Interviewer: The target is a DUF1330 domain-containing protein from Pseudomonadota: MFVVQIYLPLELPDGAPIPPDVFERTKAELTESFGGVTAFLQSPAEGAWKPLSGEAIHDRIAIFEVMVTDVDTAWWRHYRETLEAELKQQRILVRLFQVTVL

The starting nanobody, numbered sequentially along its chain, is: EVQLLESGGGEVQPGGSLRLSCAASGFTFSKSAMSWYRQAPGKQREWVSTILYFRGPLYAESVKGRFTISRDNAKNTLYLQMSSLRAEDTAVYYCAKPNAGSGFFARPATYYWGQGTLVTVKP

Modelled complex:
């Protein structure tokens, strides 16, 4: 079994929020493509690390997680590229790891 | 009951064209992601194309620019228009529909498959 995760930024590169429906469309598409999705919203980290300027560095992200028996890497690469174009991102992180389901 | 039935396969010369169809029933066709896969003799099944509900279609690099996925929601039919066919496109082509699970947590993905339609591109 594999878990595949997409790290979806919730802000555009200029700091503006992504369009609100992008999150819901991505959740719906992954649900329809893989039968189920888990979404984790991560809050910005505060002050635990800092740049030399003294301000906190943080990004708002959602992690979408699906579970598959086999990973079609071409499918995921192309899906990621579609999101990168829509959100004007240079690289959206997609990663996978093997799991055993009890 | 979900049913998927492919048709439109056949023999074609290199550079030729074919249109595959997949007749679908037993689910809300217009809202489903649908895919084409293919399997050449002695090889693993490979992804070809996906049509999504909200976003534009996705294509494997080997077929991009030559194949077009589409659907007709009034006829519950998925299509794959294939052009500029090459010998490496010879395979059994399958349409596939994911089995929707609960949306609460990720669960292992499962798929419904059609029986396939053979495309042969003569050498």
């Amino acid at each position: 079994m594999f878990v595949v995760q997409i790290y979806l930024p919730l802000e555009l590169p200029d700091g503006a929020p992504i369009p609100p429906d992008v999150f819901e469309r991505t959740k719906a598409e992954l649900t329809e493509s893989f039968g189920g999705v888990t979404a984790f919203l991560q809050s910005p980290a505060e002050g635990a690390w800092k740049p030399l300027s003294g301000e906190a560095i943080h990004d708002r992200i959602a992690i979408f997680e699906v579970m598959v028996t086999d990973v079609d890497t071409a499918w995921w690469r192309h899906y990621r590229e579609t999101l990168e174009a829509e959100l004007k991102q240079q690289r959206i992180l997609v990663r996978l790891f093997q799991v055993t389901v009890l | 009951e979900v049913q998927l039935l492919e048709s439109g396969g056949g023999e074609v010369q290199p550079g030729g064209s074919l249109r595959l169809s997949c007749a679908a029933s037993g689910f809300t066709f217009s809202k489903s992601a649908m895919s084409w896969y293919r399997q050449a003799p002695g090889k693993q099944r490979e992804w070809v194309s996906t049509i999504l509900y909200f976003r534009g279609p996705l294509y494997a690099e080997s077929v991009k620019g030559r194949f077009t996925i589409s659907r007709d929601n009034a006829k519950n039919t998925l299509y794959l228009q294939m052009s500029s066919l090459r010998a490496e496109d010879t395979a059994v082509y399958y349409c596939a529909k994911p089995n929707a699970g609960s949306g609460f947590f990720a669960r292992p993905a499962t798929y419904y498959w059609g029986q396939g339609t053979l495309v042969t591109v003569k050498p």

Designer: Every structure and outcome here comes from comparing computed predictions, and none is measured.

Interviewer: The first round is Y53R+F54Y, in the binder's CDR2. Y53 grazes target E29, while F54 lies against target R25, A28 and E29. How do you classify the variant?

Designer: Strongly affinity-enhancing in the prediction, and it becomes the incumbent. R53 forms a salt bridge with target E32, and Y54 stays against target R25 and E29. A positive charge plausibly suits this acidic helix face, though the edits come together and neither can take sole credit.

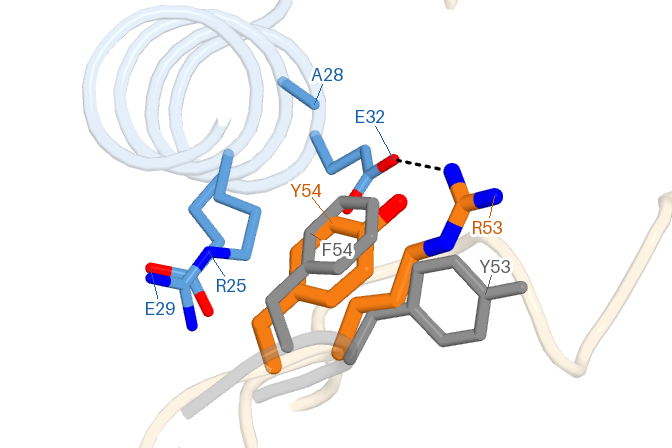
Y53R+F54Y near target R25, A28, E29 and E32, with old side chains gray, new ones orange and target residues blue. These views use one predicted model apiece and draw its polar contacts as dashes; the description keeps to bonds found in a majority of the models.

Interviewer: In CDR3, G101 shares a backbone hydrogen bond with target G35. Which direction does binding move with G101E?

Designer: Predicted binding stays about flat, so the incumbent stands. Glutamate makes the same bond, which probably tolerates the change because it uses only main-chain atoms.

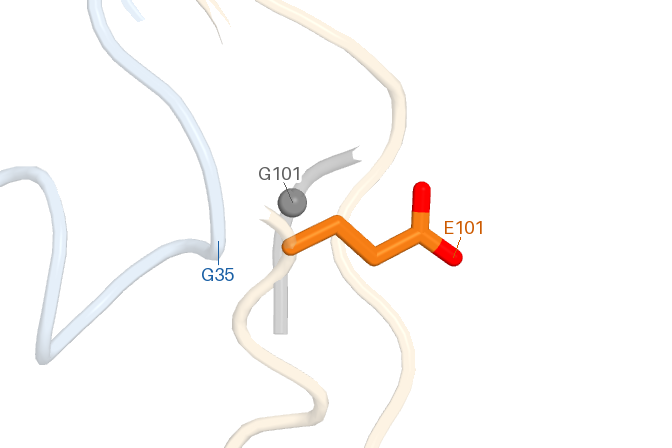
G101E beside target G35.

Interviewer: L52 in CDR2 rests against target E29 and Y79. What's the verdict on L52F?

Designer: Unfavourable, with weaker predicted binding. The ring also reaches target W75, but hydrogen bonds from binder Y37 to target D72 and from binder Y54 to target E29 disappear. The extra bulk may nudge its neighbours out of place.

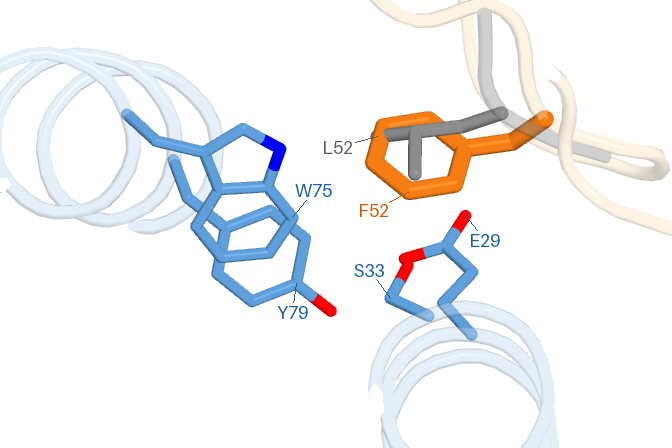
L52F among target E29, S33, W75 and Y79.

Interviewer: T50 in CDR2 hydrogen-bonds to target W75. Which binds more strongly, T50V or the incumbent?

Designer: Neither; they look equivalent in the prediction, and T50 stays. Valine is similar in size and trades the hydrogen bond for nonpolar contact with that tryptophan, suggesting the hydroxyl is dispensable.

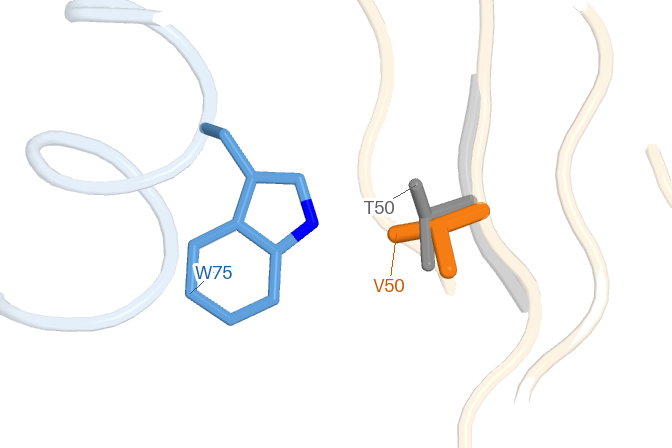
T50V next to target W75.

Interviewer: Binder Y54 touches target R25 and E29, with a backbone hydrogen bond to the latter. How do you rate Y54H?

Designer: Very harmful to modelled binding. Histidine touches both residues but loses the bond, and binder A33 and R55 lose contact with target S33 and L83, respectively. The smaller, more polar ring may cover this surface less well.

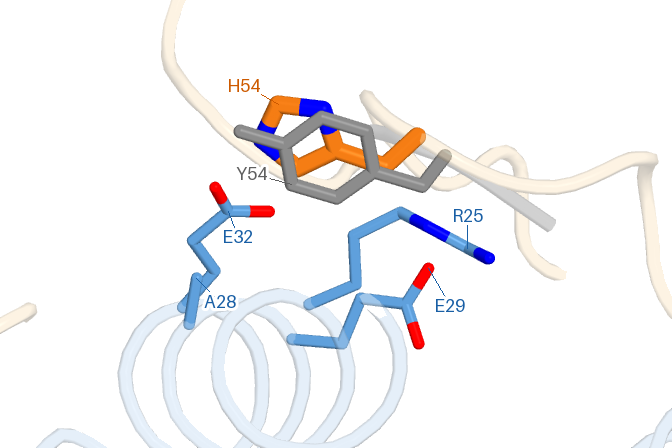
Y54H with target R25, A28, E29 and E32.

Interviewer: T50Y+R53K replaces the binder's hydrogen-bond partner for target W75 and its salt-bridge partner for target E32. Enhancing, reducing or neutral?

Designer: Sharply affinity-reducing, as computed. The binder has no reliable placement, so there are no new contacts to interpret. Lysine keeps the charge whereas tyrosine adds considerable bulk, which makes crowding at position 50 my suspicion, but neither edit is isolated.

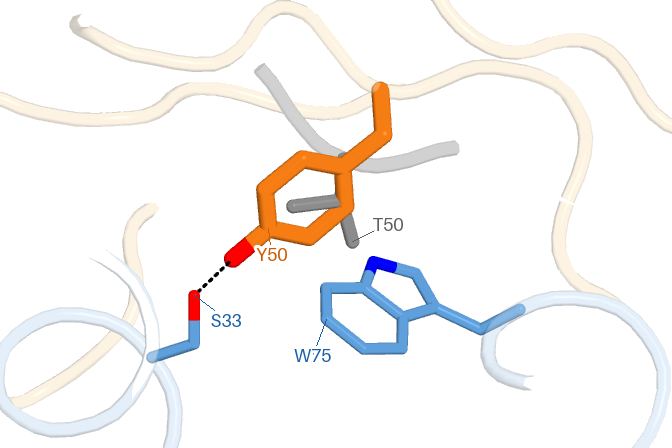
T50Y alongside target S33 and W75.

Interviewer: L58 in CDR2 meets target W75, H78 and Y79, and binder G101 bonds to target G35. Where does L58I+G101N take binding?

Designer: Essentially nowhere in the prediction, so neither edit is kept. I58 retains target W75 and H78 but leaves Y79, and N101 preserves the backbone bond. A similarly sized hydrophobic residue seems acceptable at 58, at least in this pairing.

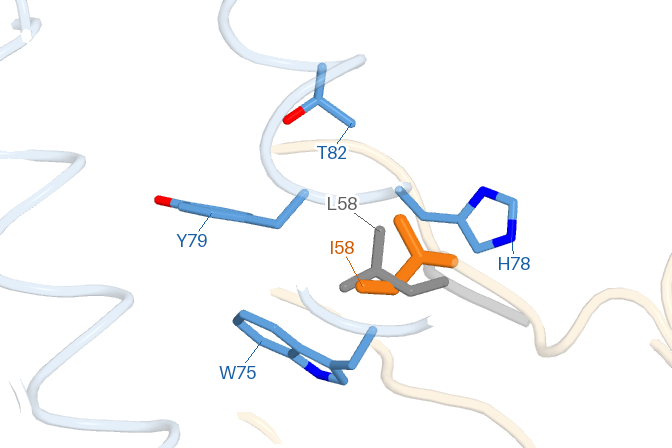
L58I near target W75, H78, Y79 and T82.

Interviewer: A109 in CDR3 sits against target F34 and V68, and its backbone bonds to that of target M67. Your verdict on A109I?

Designer: Unfavourable: binding is expected to weaken. Isoleucine keeps only the F34 contact, and binder A106 also loses its backbone bond to target T38. A larger, branched side chain probably stops the loop from approaching as closely.

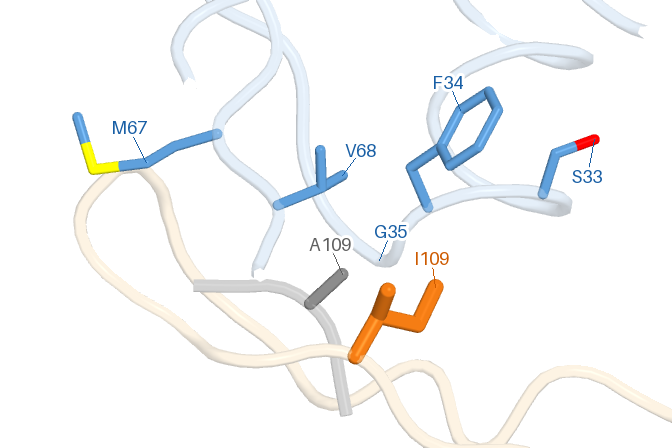
A109I with target F34, M67 and V68.

Interviewer: L52G removes the binder side chain that lies against target E29 and Y79. How does it rank against the incumbent?

Designer: The incumbent is predicted to bind far more strongly. The variant's position on the target is uncertain. Glycine offers no hydrophobic side chain and makes the backbone more flexible, and either effect could unsettle CDR2.

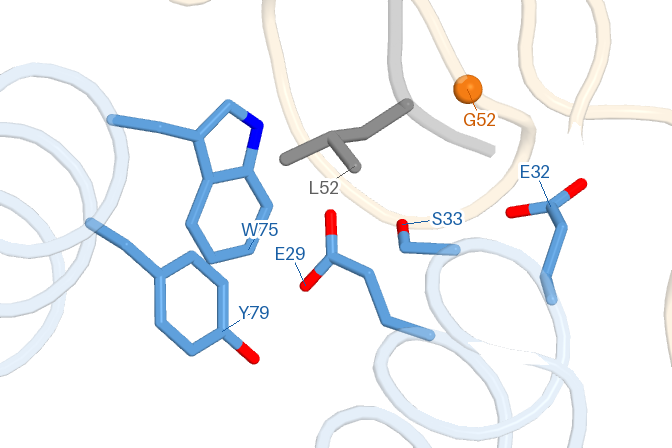
L52G amid target E29, E32, S33, W75 and Y79.

Interviewer: F104 in CDR3 makes no consistent contact with the target. How would you rate F104S?

Designer: Beneficial to predicted binding, and it becomes the incumbent. Serine brushes target G36, V37, T38 and M67, while binder S102 gains hydrogen bonds to the backbone of target F34 and G36. Some contacts go, including binder A106's bond to target T38. Removing a large, unengaged ring may let the loop settle better.

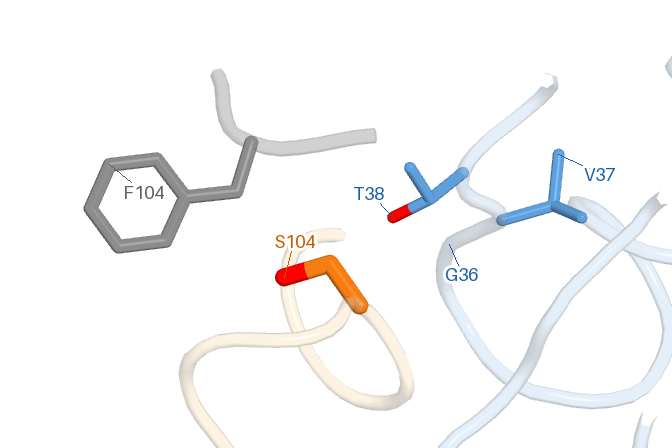
F104S near target G36, V37 and T38, with the old binder laid onto the new pose.

Interviewer: R55 in CDR2 forms salt bridges with target E29 and E86, hydrogen-bonds to target T26 and Y79, and touches target T82 and L83. How do you classify R55N?

Designer: Affinity-reducing, by prediction. Asparagine still hydrogen-bonds to target E29 and touches T82, but both salt bridges vanish. Arginine's length and charge probably let it span two acidic sites that a short, neutral side chain cannot.

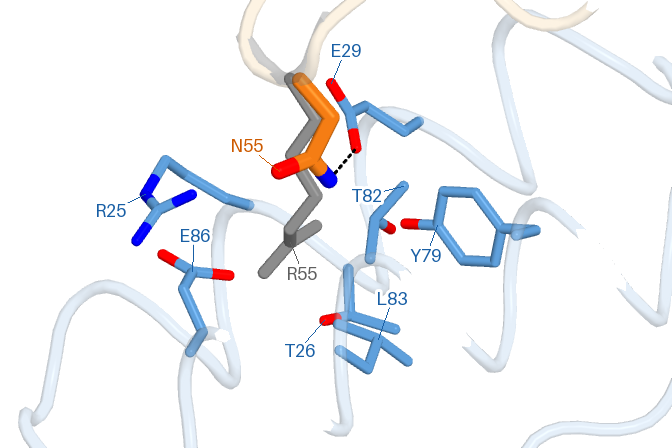
R55N among target T26, E29, Y79, T82, L83 and E86.

Interviewer: Binder L58 leans on target W75, H78 and Y79, while binder S104 skims target G36 to T38 and M67. Which way does binding go with L58G+S104T?

Designer: Steeply downward in the prediction. G58 keeps only a faint contact with target H78, and binder Y59 loses its backbone bond to that residue. T104 still grazes target V37 and T38. Uncovering the aromatic patch is a likely cause, though threonine may contribute.

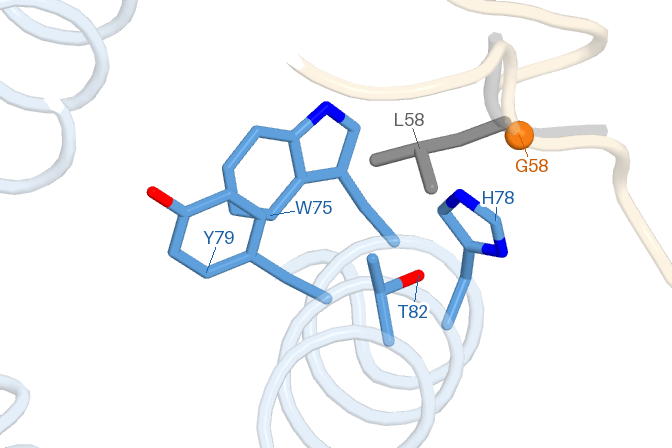
L58G beside target W75, H78, Y79 and T82.

Interviewer: What's the verdict on S104H alone, replacing the binder serine that lightly touches that same stretch of target?

Designer: Unfavourable, with weaker computed binding. Histidine brushes target V37 and T38, binder S102 loses both its new hydrogen bonds, and binder A106 regains its bond to target T38. This resembles the arrangement with phenylalanine, suggesting that rings at 104 favour a poorer loop position.

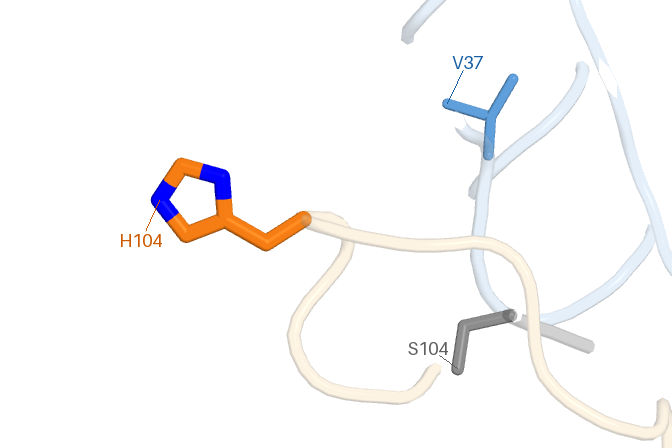
S104H near target V37, with the old binder superimposed on the new pose.

Interviewer: Binder L52 contacts target E29 and Y79, and Y111 in CDR3 just reaches target S33 and F34. Which is stronger, L52G+Y111D or the incumbent?

Designer: The incumbent, by a wide predicted margin. No dependable bound arrangement emerges. L52G was already very damaging alone, so this round says little about aspartate at 111.

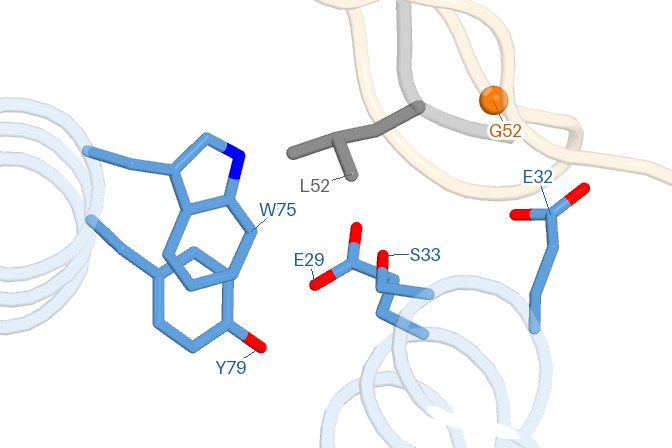
L52G with target E29, E32, S33, W75 and Y79.

Interviewer: Binder R53 pairs with target E32, and binder Y54 covers target R25 and E29. Your rating for R53W+Y54E?

Designer: Severely harmful to expected binding. W53 loses the salt bridge and only skims target A28 and E32, while E54 hardly reaches target R25. Removing a positive charge and adding a negative one probably suits this acidic face poorly, although their shares can't be separated.

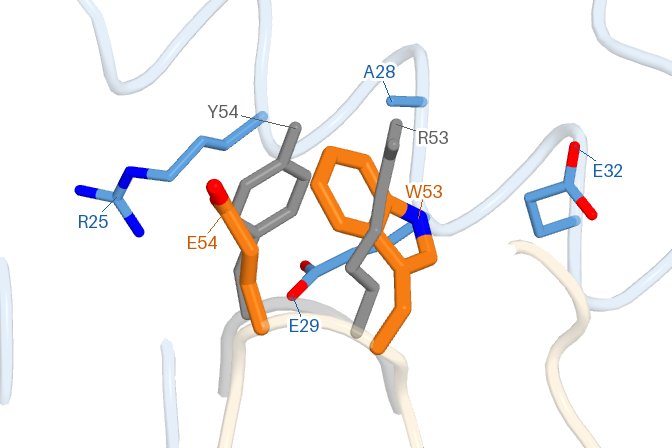
R53W+Y54E alongside target R25, A28, E29 and E32.

Interviewer: Y54H returns, now in the binder carrying S104, where tyrosine still contacts target R25 and E29. Which class does it fall in?

Designer: Strongly affinity-reducing again, as modelled. This time histidine keeps both contacts and the backbone bond to target E29, so losing that bond can't account for both rounds. The contacts don't explain the preference for tyrosine.

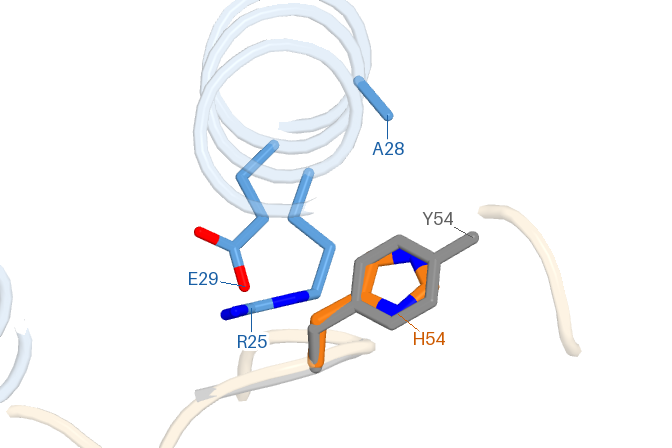
Y54H beside target R25, A28 and E29.

Interviewer: P98 in CDR3 rests on target S33 and F34. Which direction does P98I move binding?

Designer: Upward in the prediction, making it the incumbent. Isoleucine spans target E32, S33, F34 and G35, and binder Y111 gains a hydrogen bond to the backbone of target S33. Binder G101 and S102 lose their bonds to the target backbone, so the broader packing may outweigh them.

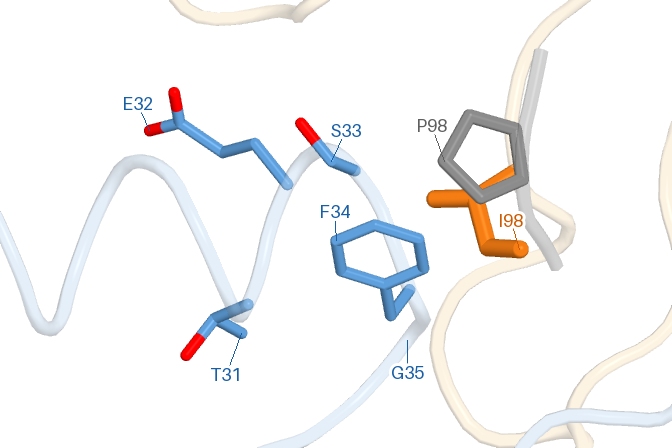
P98I along target T31, E32, S33, F34 and G35.

Interviewer: P108, also in CDR3, nestles against target M1, M67 and V68. What's the verdict on P108L?

Designer: Unfavourable, with weaker modelled binding, so proline stays. Leucine keeps target M1 and V68 but exchanges M67 for T69. Proline's compact, rigid ring may hold this part of the loop more snugly against the target's strands.

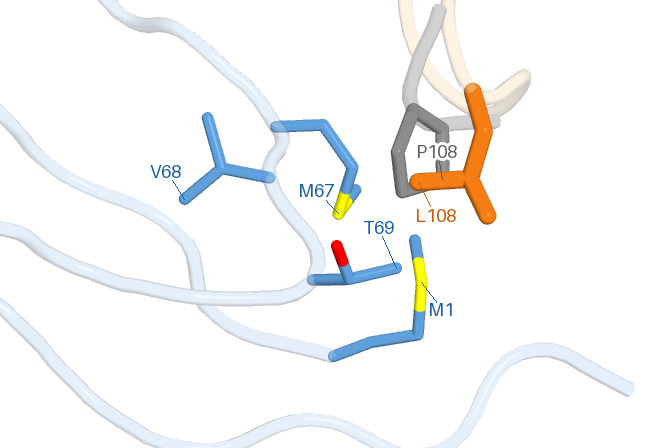
P108L among target M1, M67, V68 and T69.

Interviewer: Which design ranks highest overall?

Designer: The one carrying Y53R+F54Y+P98I+F104S. It is predicted to bind far better than the start, with a confidently modelled interface: EVQLLESGGGEVQPGGSLRLSCAASGFTFSKSAMSWYRQAPGKQREWVSTILRYRGPLYAESVKGRFTISRDNAKNTLYLQMSSLRAEDTAVYYCAKINAGSGSFARPATYYWGQGTLVTVKP

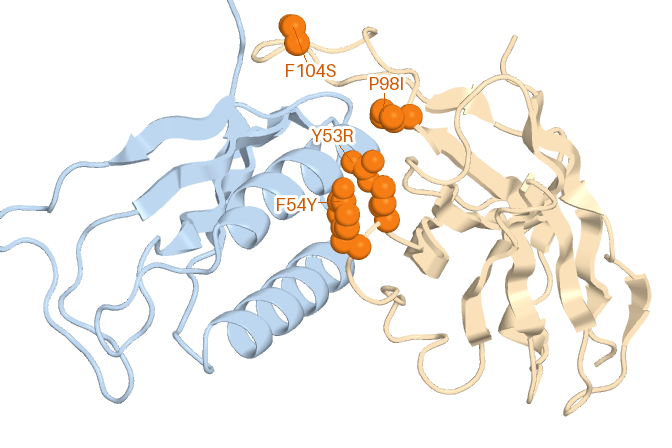
The whole final complex, with the target pale blue, the binder pale orange and side chains that differ from the start as orange spheres.

Interviewer: What does this target want from a binder?

Designer: The predictions favour a positively charged CDR2 facing the target's acidic helices, with binder R53 at target E32 and binder R55 between target E29 and E86. At binder position 54, they much prefer tyrosine to histidine.

Around target W75, H78 and Y79, they favour medium-sized hydrophobic side chains: leucine at binder position 52, leucine or perhaps isoleucine at 58, and a smaller threonine or valine at 50. Binder W47 and Y59 also touch this helix, but no edit tests them.

In CDR3, they favour isoleucine at 98, serine at 104, proline at 108 and alanine at 109, while 101 tolerates change. They disfavour glycine or phenylalanine at 52, asparagine at 55, rings at 104, and added bulk at 108 or 109. On the less direct evidence of paired edits, they also argue against tyrosine at 50, glycine at 58, and making 53 and 54 more negative.